# Mutating an antibody against a PemK/MazF family toxin

The target is a type II toxin-antitoxin system PemK/MazF family toxin from Halosimplex, or possibly one domain of it.

Target sequence: MSEHLRCEVVTHPAIFQSYNRPYVIVSQSANPDYPDQQIALGISTTNAQDSIPISADDWEVGQLSKQSYIVPRYPTVLSATNINHTVGALSQQVVDEAVEALSETIGYS

Starting antibody Fv: VH: QVQLQQWGAGLLKPSETLSLTCGVYGESFSGYFWSWVRQPPGKRLEWIGEINDGRTTNYHPSLKSRVTISLDMSKNQFSLNLTSVTAADTAVYFCARGSDYYGDGSGPWGQGTLVTVSS VL: DIQMTQSPSFVSASVGDRVTITCRASQGIGYLLAWYQQKPGKAPKLVIYAADKLASGVPSRFSGSGSGTEFTLTISSLQPEDFATYYCQHDSNITSFGQGTKLEIK

Co-folded model of the target and the binder:
């Protein structure tokens, strides 16, 4: 049973890595066939050209310690059992912007 | 188990460049910032700066003009260069694995290197 | 630049005492505060991160609280190994430490 909602920022092991990274959950609900799974976008401290900077005003609650960017090119599936820590939540507006950028990246317009 | 070991010259003359290296054993650089911190004798800890594997650097504003932190991925080492030293730069210098993105604190730390700048 | 101010600078206490150390930020820093313990000749050791989260291996007699500008570290029942200097740290892109609080045996 997942207790994590869209726009929440969580830490989770990076794909193929032993270290944790922050991710923002973008799925509206858990996968009905695998109820501990959620779709998320990676968050990075590297300012790539298509990244979305997170400003102080984008946080509804919580914060990250470093200037950070949502990376729409790095969607992944998270397992709730592997989530280490809940950091907070971002605004719907910045998450919607990130999902729109992912949409453009995968070629749907 | 992650271990940090540091080395470099501990006695400098004014105007020389301080150069310290920190070797990281037991993990790669990915996922963290890597930091230098110093402590003048009997004084508070002073953060110098940090670097990550994407080469993003953050330096304390009071030191920014004199400090360079760099990574060597092939040797799994990171280094501190501080130019134009004076007696005010006399301190124990520590390397550390810095905090991650959500502020989980620093550690593990290197053993410390006393750097003395003679008059 | 965010200034971190600790109080008191010095505490004299006995084993078994409850000790509280405070840290004040010059402007709001949310929960981005860590506490470190340092013994003479040693590197600092993380005690508390994210204001109130206990670091791995740290005894439960240590606790942290606070947010915004005011933070506390509490040791509920002081033990002989707890005599050290304690530093708070604002943990962000530009990191700053408090001046330290030396905790000595009475």
């Amino acid at each position: 049973m997942s207790e994590h909602l869209r726009c929440e920022v969580v830490t989770h092991p990076a794909i193929f890595q032993s270290y944790n990274r922050p991710y923002v959950i973008v799925s509206q609900s858990a996968n009905p066939d695998y109820p501990d799974q959620q779709i998320a976008l990676g968050i990075s401290t590297t300012n790539a050209q298509d990244s979305i900077p997170i400003s102080a005003d984008d946080w509804e609650v919580g914060q990250l310690s470093k200037q950070s960017y949502i990376v729409p090119r790095y969607p992944t599936v998270l397992s709730a059992t592997n989530i280490n820590h809940t950091v907070g939540a971002l605004s719907q507006q910045v998450v919607d912007e990130a999902v729109e950028a992912l949409s453009e990246t995968i070629g749907y317009s | 188990q992650v271990q940090l070991q540091q080395w470099g010259a501990g006695l400098l003359k004014p105007s020389e460049t301080l150069s310290l290296t920190c070797g990281v054993y037991g993990e790669s650089f990915s996922g963290y910032f890597w930091s230098w911190v110093r402590q003048p004798p009997g004084k508070r800890l002073e953060w110098i700066g940090e670097i990550n594997d994407g080469r993003t650097t953050n330096y304390h504003p009071s030191l920014k003009s004199r400090v360079t932190i760099s990574l060597d991925m092939s040797k799994n080492q990171f280094s501190l260069n501080l130019t134009s030293v004076t007696a005010a730069d006399t301190a124990v210098y520590f390397c550390a694995r810095g905090s991650d993105y959500y502020g989980d604190g620093s550690g593990p730390w290197g053993q410390g290197t006393l750097v003395t700048v003679s008059s | 630049d965010i200034q971190m101010t600790q109080s008191p600078s010095f505490v004299s206490a006995s084993v078994g005492d409850r000790v509280t150390i405070t840290c004040r930020a010059s402007q709001g820093i949310g929960y981005l505060l860590a506490w470190y313990q340092q013994k003479p000749g040693k590197a600092p050791k993380l005690v508390i991160y994210a204001a109130d989260k206990l670091a791995s291996g740290v005894p439960s007699r240590f606790s942290g609280s606070g947010s915004g500008t005011e933070f506390t570290l509490t040791i509920s029942s002081l033990q002989p190994e707890d005599f050290a200097t304690y530093y708070c740290q604002h943990d962000s892109n530009i990191t700053s430490f408090g001046q330290g609080t030396k905790l000595e045996i009475k």

The site includes target loops 17–19, 44–46 and 63–68, loop residue H85, and strand residues T11, N20–P22, I43 and V87. Numbering runs sequentially along each chain rather than following an antibody scheme. Every structure and binding effect here is computed, not measured. Each mutant is built on and compared with the incumbent, the best design so far.

## 1. Heavy-chain G54N + light-chain L32K

The predicted affinity class for this pair is compromised. The mutant cannot be placed reliably on the target, so its contacts are unknown. Light-chain L32, in CDR-L1, had rested against target Q63, L64 and S65, where a charged lysine may fit poorly. Heavy-chain G54 only grazed target T46, but losing glycine could strain CDR-H2.

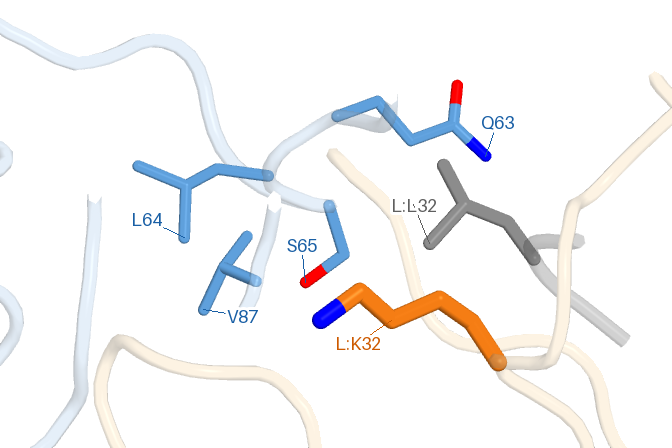
Light-chain L32K near target Q63, L64, S65 and V87, with the old side chain gray, the new one orange and target residues blue. Here and below, any dashes link polar atoms that lie close in one sampled model; a bond that most other predictions lack is treated as absent in the text.

## 2. Heavy-chain G31K

According to the structural model, G31K leaves binding essentially unaffected. The CDR-H1 lysine lies against target Y19, which glycine hardly reached, but heavy-chain Y32 loses its own contact with that ring. One contact may simply replace another. The starting design remains the incumbent.

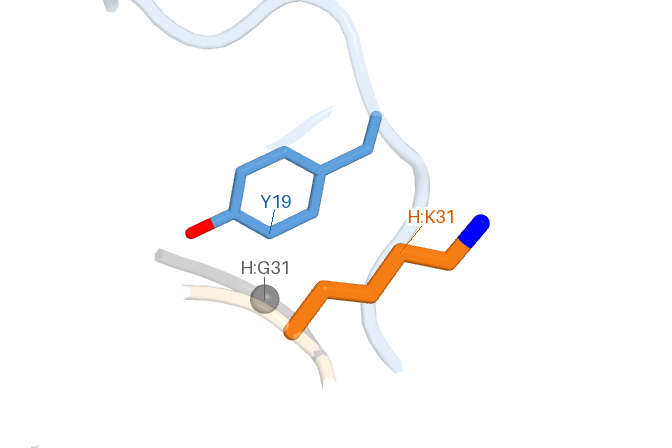
Heavy-chain G31K beside target Y19.

## 3. Light-chain G30R + D91E

In the prediction, this pair appears to compromise binding. Arginine reaches from CDR-L1 to hydrogen-bond with the target V87 backbone, while position 91 in CDR-L3 only brushes target S65 with either acid. These contacts do not explain the loss, but they show that an added hydrogen bond guarantees nothing.

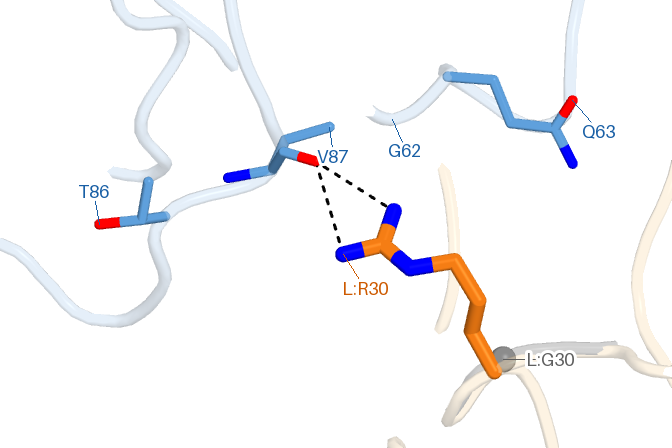
Light-chain G30R near target G62, Q63, T86 and V87, with the old binder laid onto the new pose.

## 4. Light-chain Y31G + D91Y

The computed affinity class is compromised, and no dependable binding geometry emerges. Light-chain Y31 and D91 had only marginal contact with target Q63 and S65, respectively. Removing one ring and adding another might disturb the antibody's own loops.

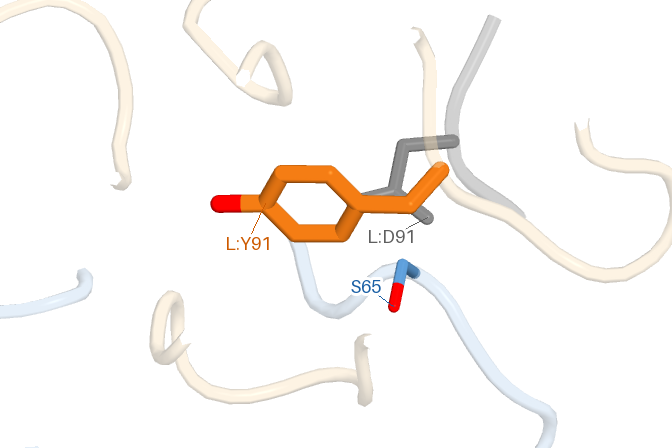
Light-chain D91Y beside target S65.

## 5. Heavy-chain F33K + Y101R + light-chain L32G + S92F

According to the model, these mutations sharply decrease binding, leaving the antibody's position uncertain. Heavy-chain F33 and Y101 both lay against target T45 and K66, so their positively charged replacements could repel that lysine. Light-chain L32G also removes the side chain covering target Q63–S65, and S92F adds bulk where the backbone bonded to K66. No single cause can be isolated.

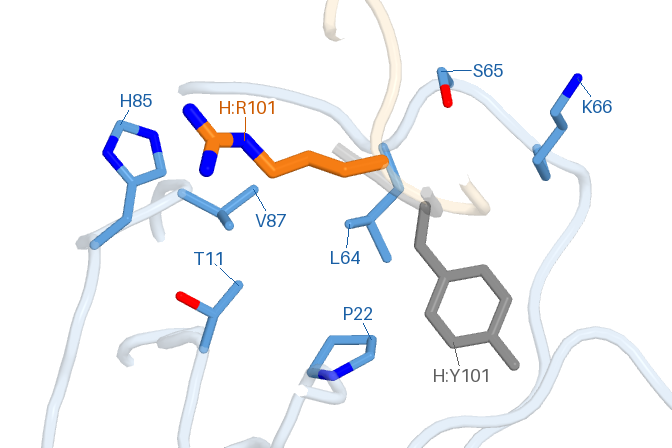
Heavy-chain Y101R near target P22, L64, S65 and K66, with the mutant laid onto the earlier design's pose.

## 6. Heavy-chain Y101A + light-chain Y31F

Computationally, this pair appears to be neutral. Alanine in CDR-H3 gives up tyrosine's contacts with target R21, P22 and T45, but keeps a backbone-to-backbone hydrogen bond with S65 and touches L64 and K66. Light-chain F31 makes no lasting contact. New hydrogen bonds from heavy-chain G31, N52 and D53 to target R21, T45 and T46, respectively, may compensate. The incumbent stands.

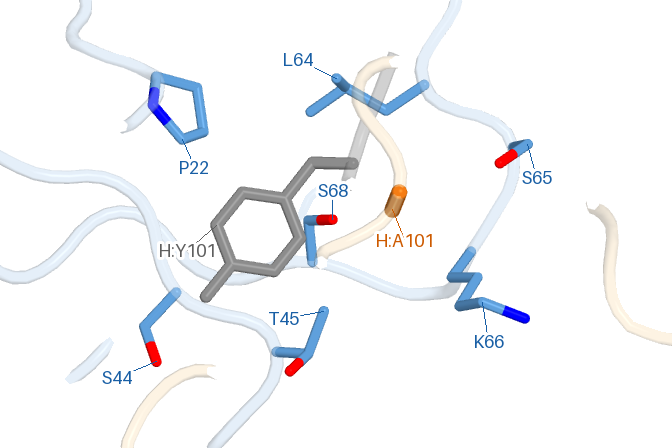
Heavy-chain Y101A near target P22, T45, L64, S65 and K66.

## 7. Heavy-chain F33L + Y102R

The predicted affinity class is compromised, and the complex is too uncertain to inspect. Leucine removes the CDR-H1 ring that met target T45 and K66. Arginine replaces a CDR-H3 tyrosine that touched target T11 and H85 and hydrogen-bonded to N84. The lost packing or the added charge could be responsible.

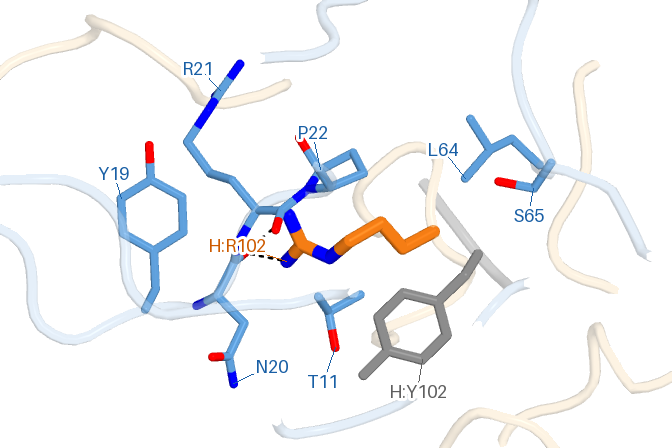
Heavy-chain Y102R near target T11, N20, R21 and P22.

## 8. Light-chain L32Y + S92G

According to the structural model, this pair increases binding, and the mutant becomes the incumbent. Tyrosine covers target Q63–S65 as leucine did and adds a hydrogen bond to the Q63 backbone, plausibly suiting an exposed loop that offers both packing surface and polar groups. Glycine keeps the backbone bond to target K66, which needs no side chain. Light-chain Y31 gains a hydrogen bond to target H85, while heavy-chain Y101 loses one to R21. The two mutations share the credit.

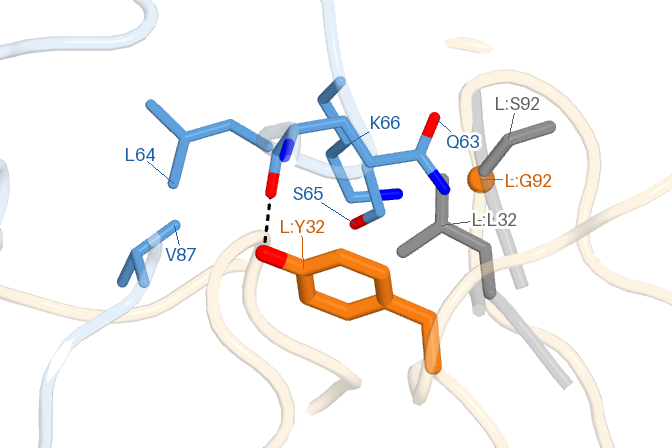
Light-chain L32Y + S92G beside target Q63, L64, S65 and K66.

## 9. Heavy-chain S30D + R55G + G98F + G103L

In the prediction, this set appears to boost binding, and all four mutations carry forward. Aspartate 30 hydrogen-bonds to target Y19, which serine scarcely touched. Leucine 103 gives CDR-H3 a nonpolar side chain against target T11, N20 and R21, where glycine had no stable contact. Positions 55 and 98 make no regular target contact before or after.

Heavy-chain T56, Y101 and D104 also gain hydrogen bonds to the target T45 backbone, S68 and the N20 backbone, respectively. The benefit may come from this broader fit.

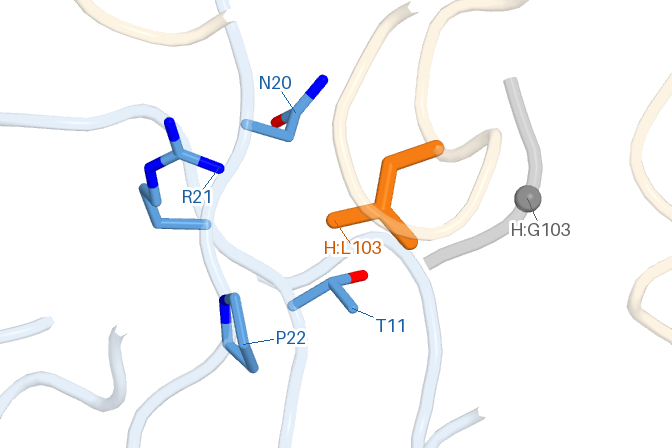
Heavy-chain G103L against target T11, N20, R21 and P22, with the old binder laid onto the new pose.

## 10. Light-chain G30R + Y31T

The computed affinity class is unaltered, and neither mutation is kept. Arginine again bonds to the target V87 backbone and now lies along G62 and Q63. Threonine loses tyrosine's packing and hydrogen bond with target H85, so the effects may cancel. That G30R is tolerated here hints that D91E caused mutant 3's loss, although the backgrounds differ.

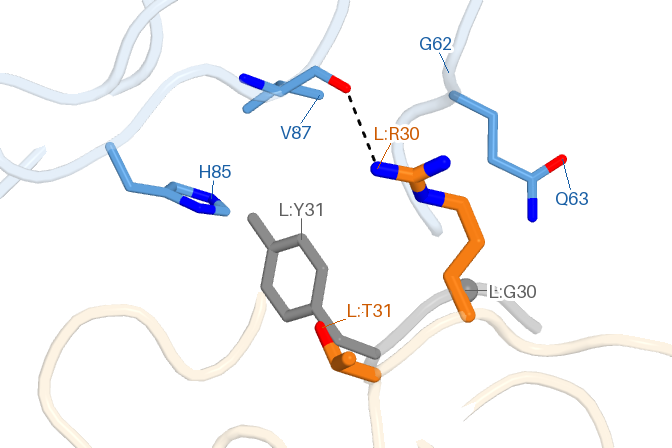
Light-chain G30R + Y31T near target G62, Q63, H85 and V87.

## 11. Heavy-chain D30S + L103G + light-chain Y32L + G92S

According to the model, these reversions greatly decrease binding. Heavy-chain S30 still touches target Y19 but loses the hydrogen bond, and G103 abandons the T11, N20 and R21 patch. Light-chain L32 loses the Q63 backbone bond and the L64 contact, while S92 keeps its backbone bond to K66. Heavy-chain G55 and F98 remain, so they seem insufficient to sustain the earlier gains.

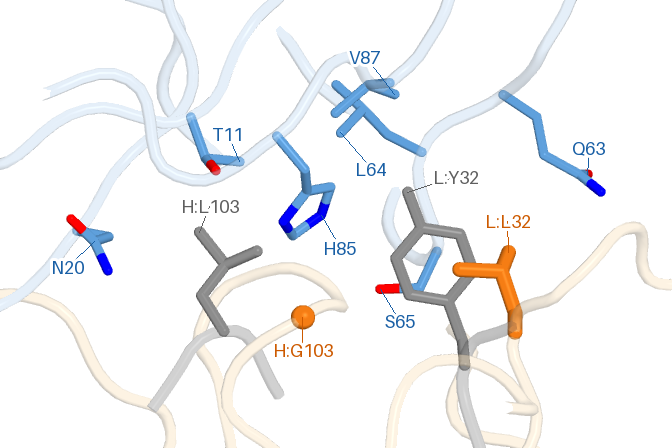
Light-chain Y32L and heavy-chain L103G near target T11, N20, Q63, L64 and S65.

## 12. Heavy-chain Y102Q

Computationally, Y102Q appears to boost binding, giving a new incumbent. By now this CDR-H3 position has no persistent target contact as either tyrosine or glutamine. Heavy-chain D30 gains packing against target Y19, while target K66 loses its contact with heavy-chain Y101 and a salt bridge with light-chain D91. The contacts do not explain the gain, which may be an indirect effect on the loop.

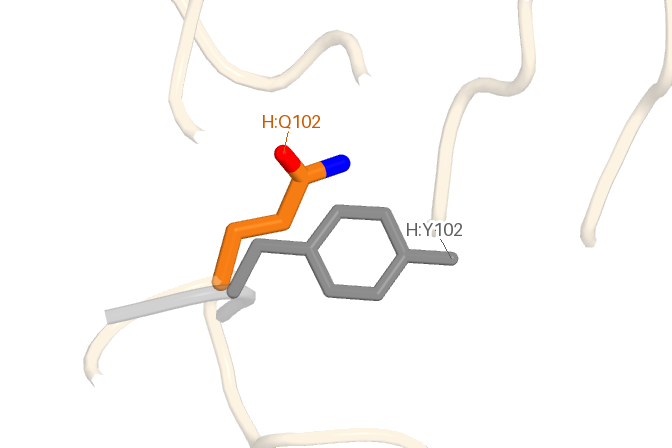
Heavy-chain Y102Q, with no target residue close enough to be drawn.

## 13. Heavy-chain G31K + Y101F + L103P + D104Y

The predicted affinity class is severely compromised. Lysine 31 meets target Y19 but sits near the like-charged R21, and heavy-chain D30 loses its hold on Y19. Phenylalanine 101 still packs against target P22 and T45 but lacks the hydroxyl to bond with S68. Proline 103 vacates leucine's patch and may distort CDR-H3. Tyrosine 104 keeps a hydrogen bond to target N20 but loses aspartate's packing and its bond to the N20 backbone. Any of these losses could contribute.

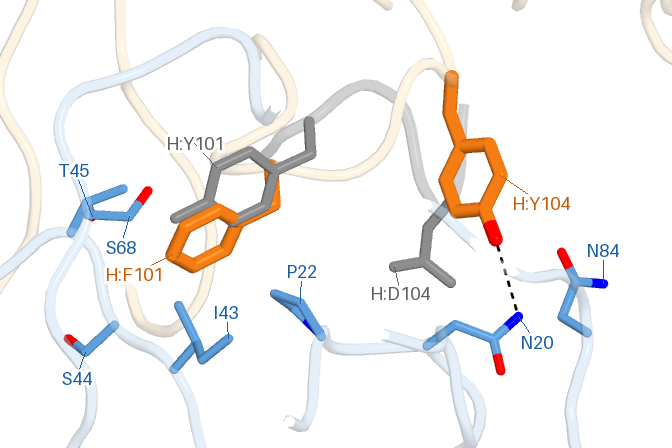
Heavy-chain Y101F + D104Y near target N20, P22, I43, T45 and S68.

## 14. Light-chain I29P

According to the structural model, I29P leaves binding about the same, and it is not adopted. Both residues merely skim target Q63 from CDR-L1. Nearby changes may balance: light-chain G28 gains a backbone bond to Q63 and D91 regains its salt bridge with target K66, while light-chain Y31 and D91 lose hydrogen bonds to target H85 and S65.

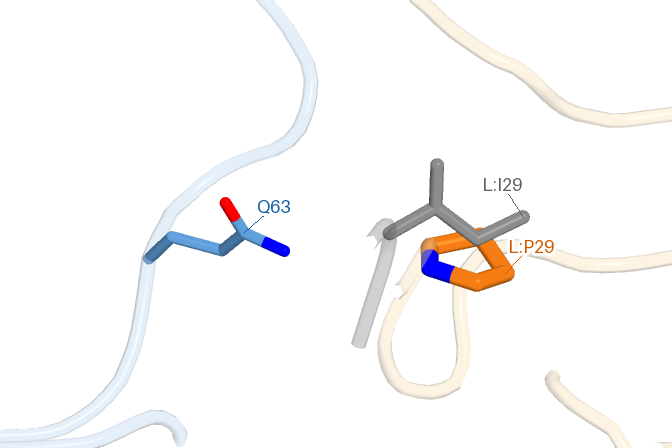
Light-chain I29P beside target Q63.

## 15. Heavy-chain T56S + D100W + Y101E + light-chain I29T

In the prediction, this set appears to compromise binding heavily. Heavy-chain W100 spreads over target P22, I43–T45 and K66, partly taking over Y101's surface, while E101 bonds to S65 instead of S68. Light-chain T29 adds a backbone bond to target Q63. However, heavy-chain S56 loses threonine's bond to the target T45 backbone, and heavy-chain D30 and D104 lose contacts around Y19 and N20. The bulky ring may gain local contact at the expense of the wider fit.

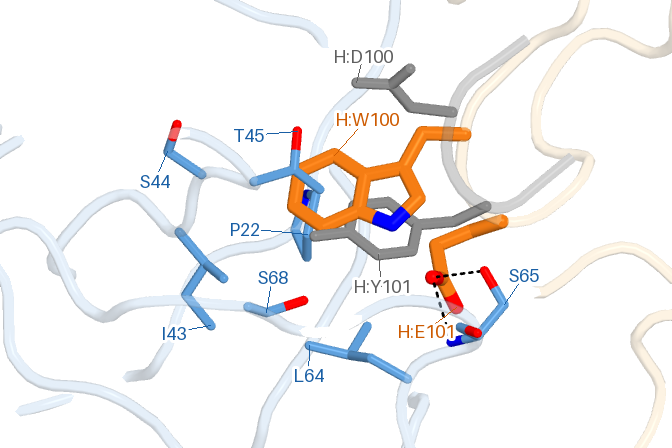
Heavy-chain Y101E + D100W near target P22, I43, T45, S65 and S68.

## What this target wants from a binder

The best design is mutant 12, carrying heavy-chain S30D + R55G + G98F + Y102Q + G103L and light-chain L32Y + S92G. It is predicted to bind far better than the start, with a confidently modelled interface.

Final antibody Fv: VH: QVQLQQWGAGLLKPSETLSLTCGVYGESFDGYFWSWVRQPPGKRLEWIGEINDGGTTNYHPSLKSRVTISLDMSKNQFSLNLTSVTAADTAVYFCARFSDYQLDGSGPWGQGTLVTVSS VL: DIQMTQSPSFVSASVGDRVTITCRASQGIGYYLAWYQQKPGKAPKLVIYAADKLASGVPSRFSGSGSGTEFTLTISSLQPEDFATYYCQHDGNITSFGQGTKLEIK

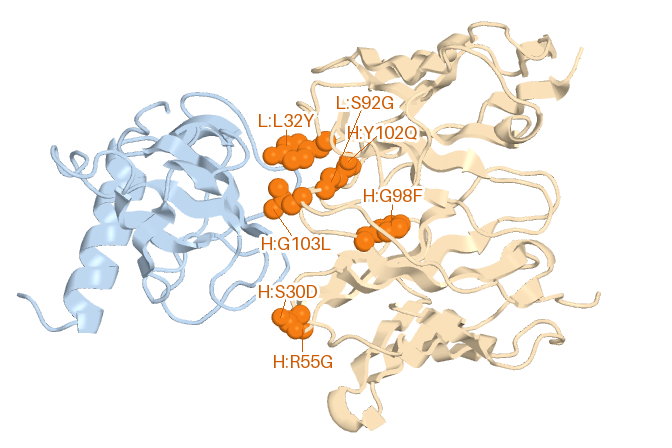
The final complex, with the target pale blue, the binder pale orange and side chains that differ from the start as orange spheres.

The predictions favor covering several patches at once, though most preferences are inferred from combined mutations. At target T11 and Y19–R21, they favor hydrogen-bonding aspartates at heavy-chain 30 and 104 and a nonpolar leucine at 103. Around target T45 and T46, the best design uses aromatic heavy-chain F33 and Y101 and polar N52 and T56, although alanine at 101 is tolerated in an early background. Heavy-chain E50 supplies the negative partner for target K66.

Along target Q63–Q67, the predictions favor a ring with a hydroxyl at light-chain 32, supported by hydrogen bonds from D91, the G92 backbone and N93. Light-chain Y31 engages target H85. Away from direct contact, glutamine is favored over tyrosine at heavy-chain 102.

The predictions argue against combinations that put positive charge near target K66, replace heavy-chain F33 or light-chain D91, or trade the contacts around target Y19 and N20 for bulk elsewhere.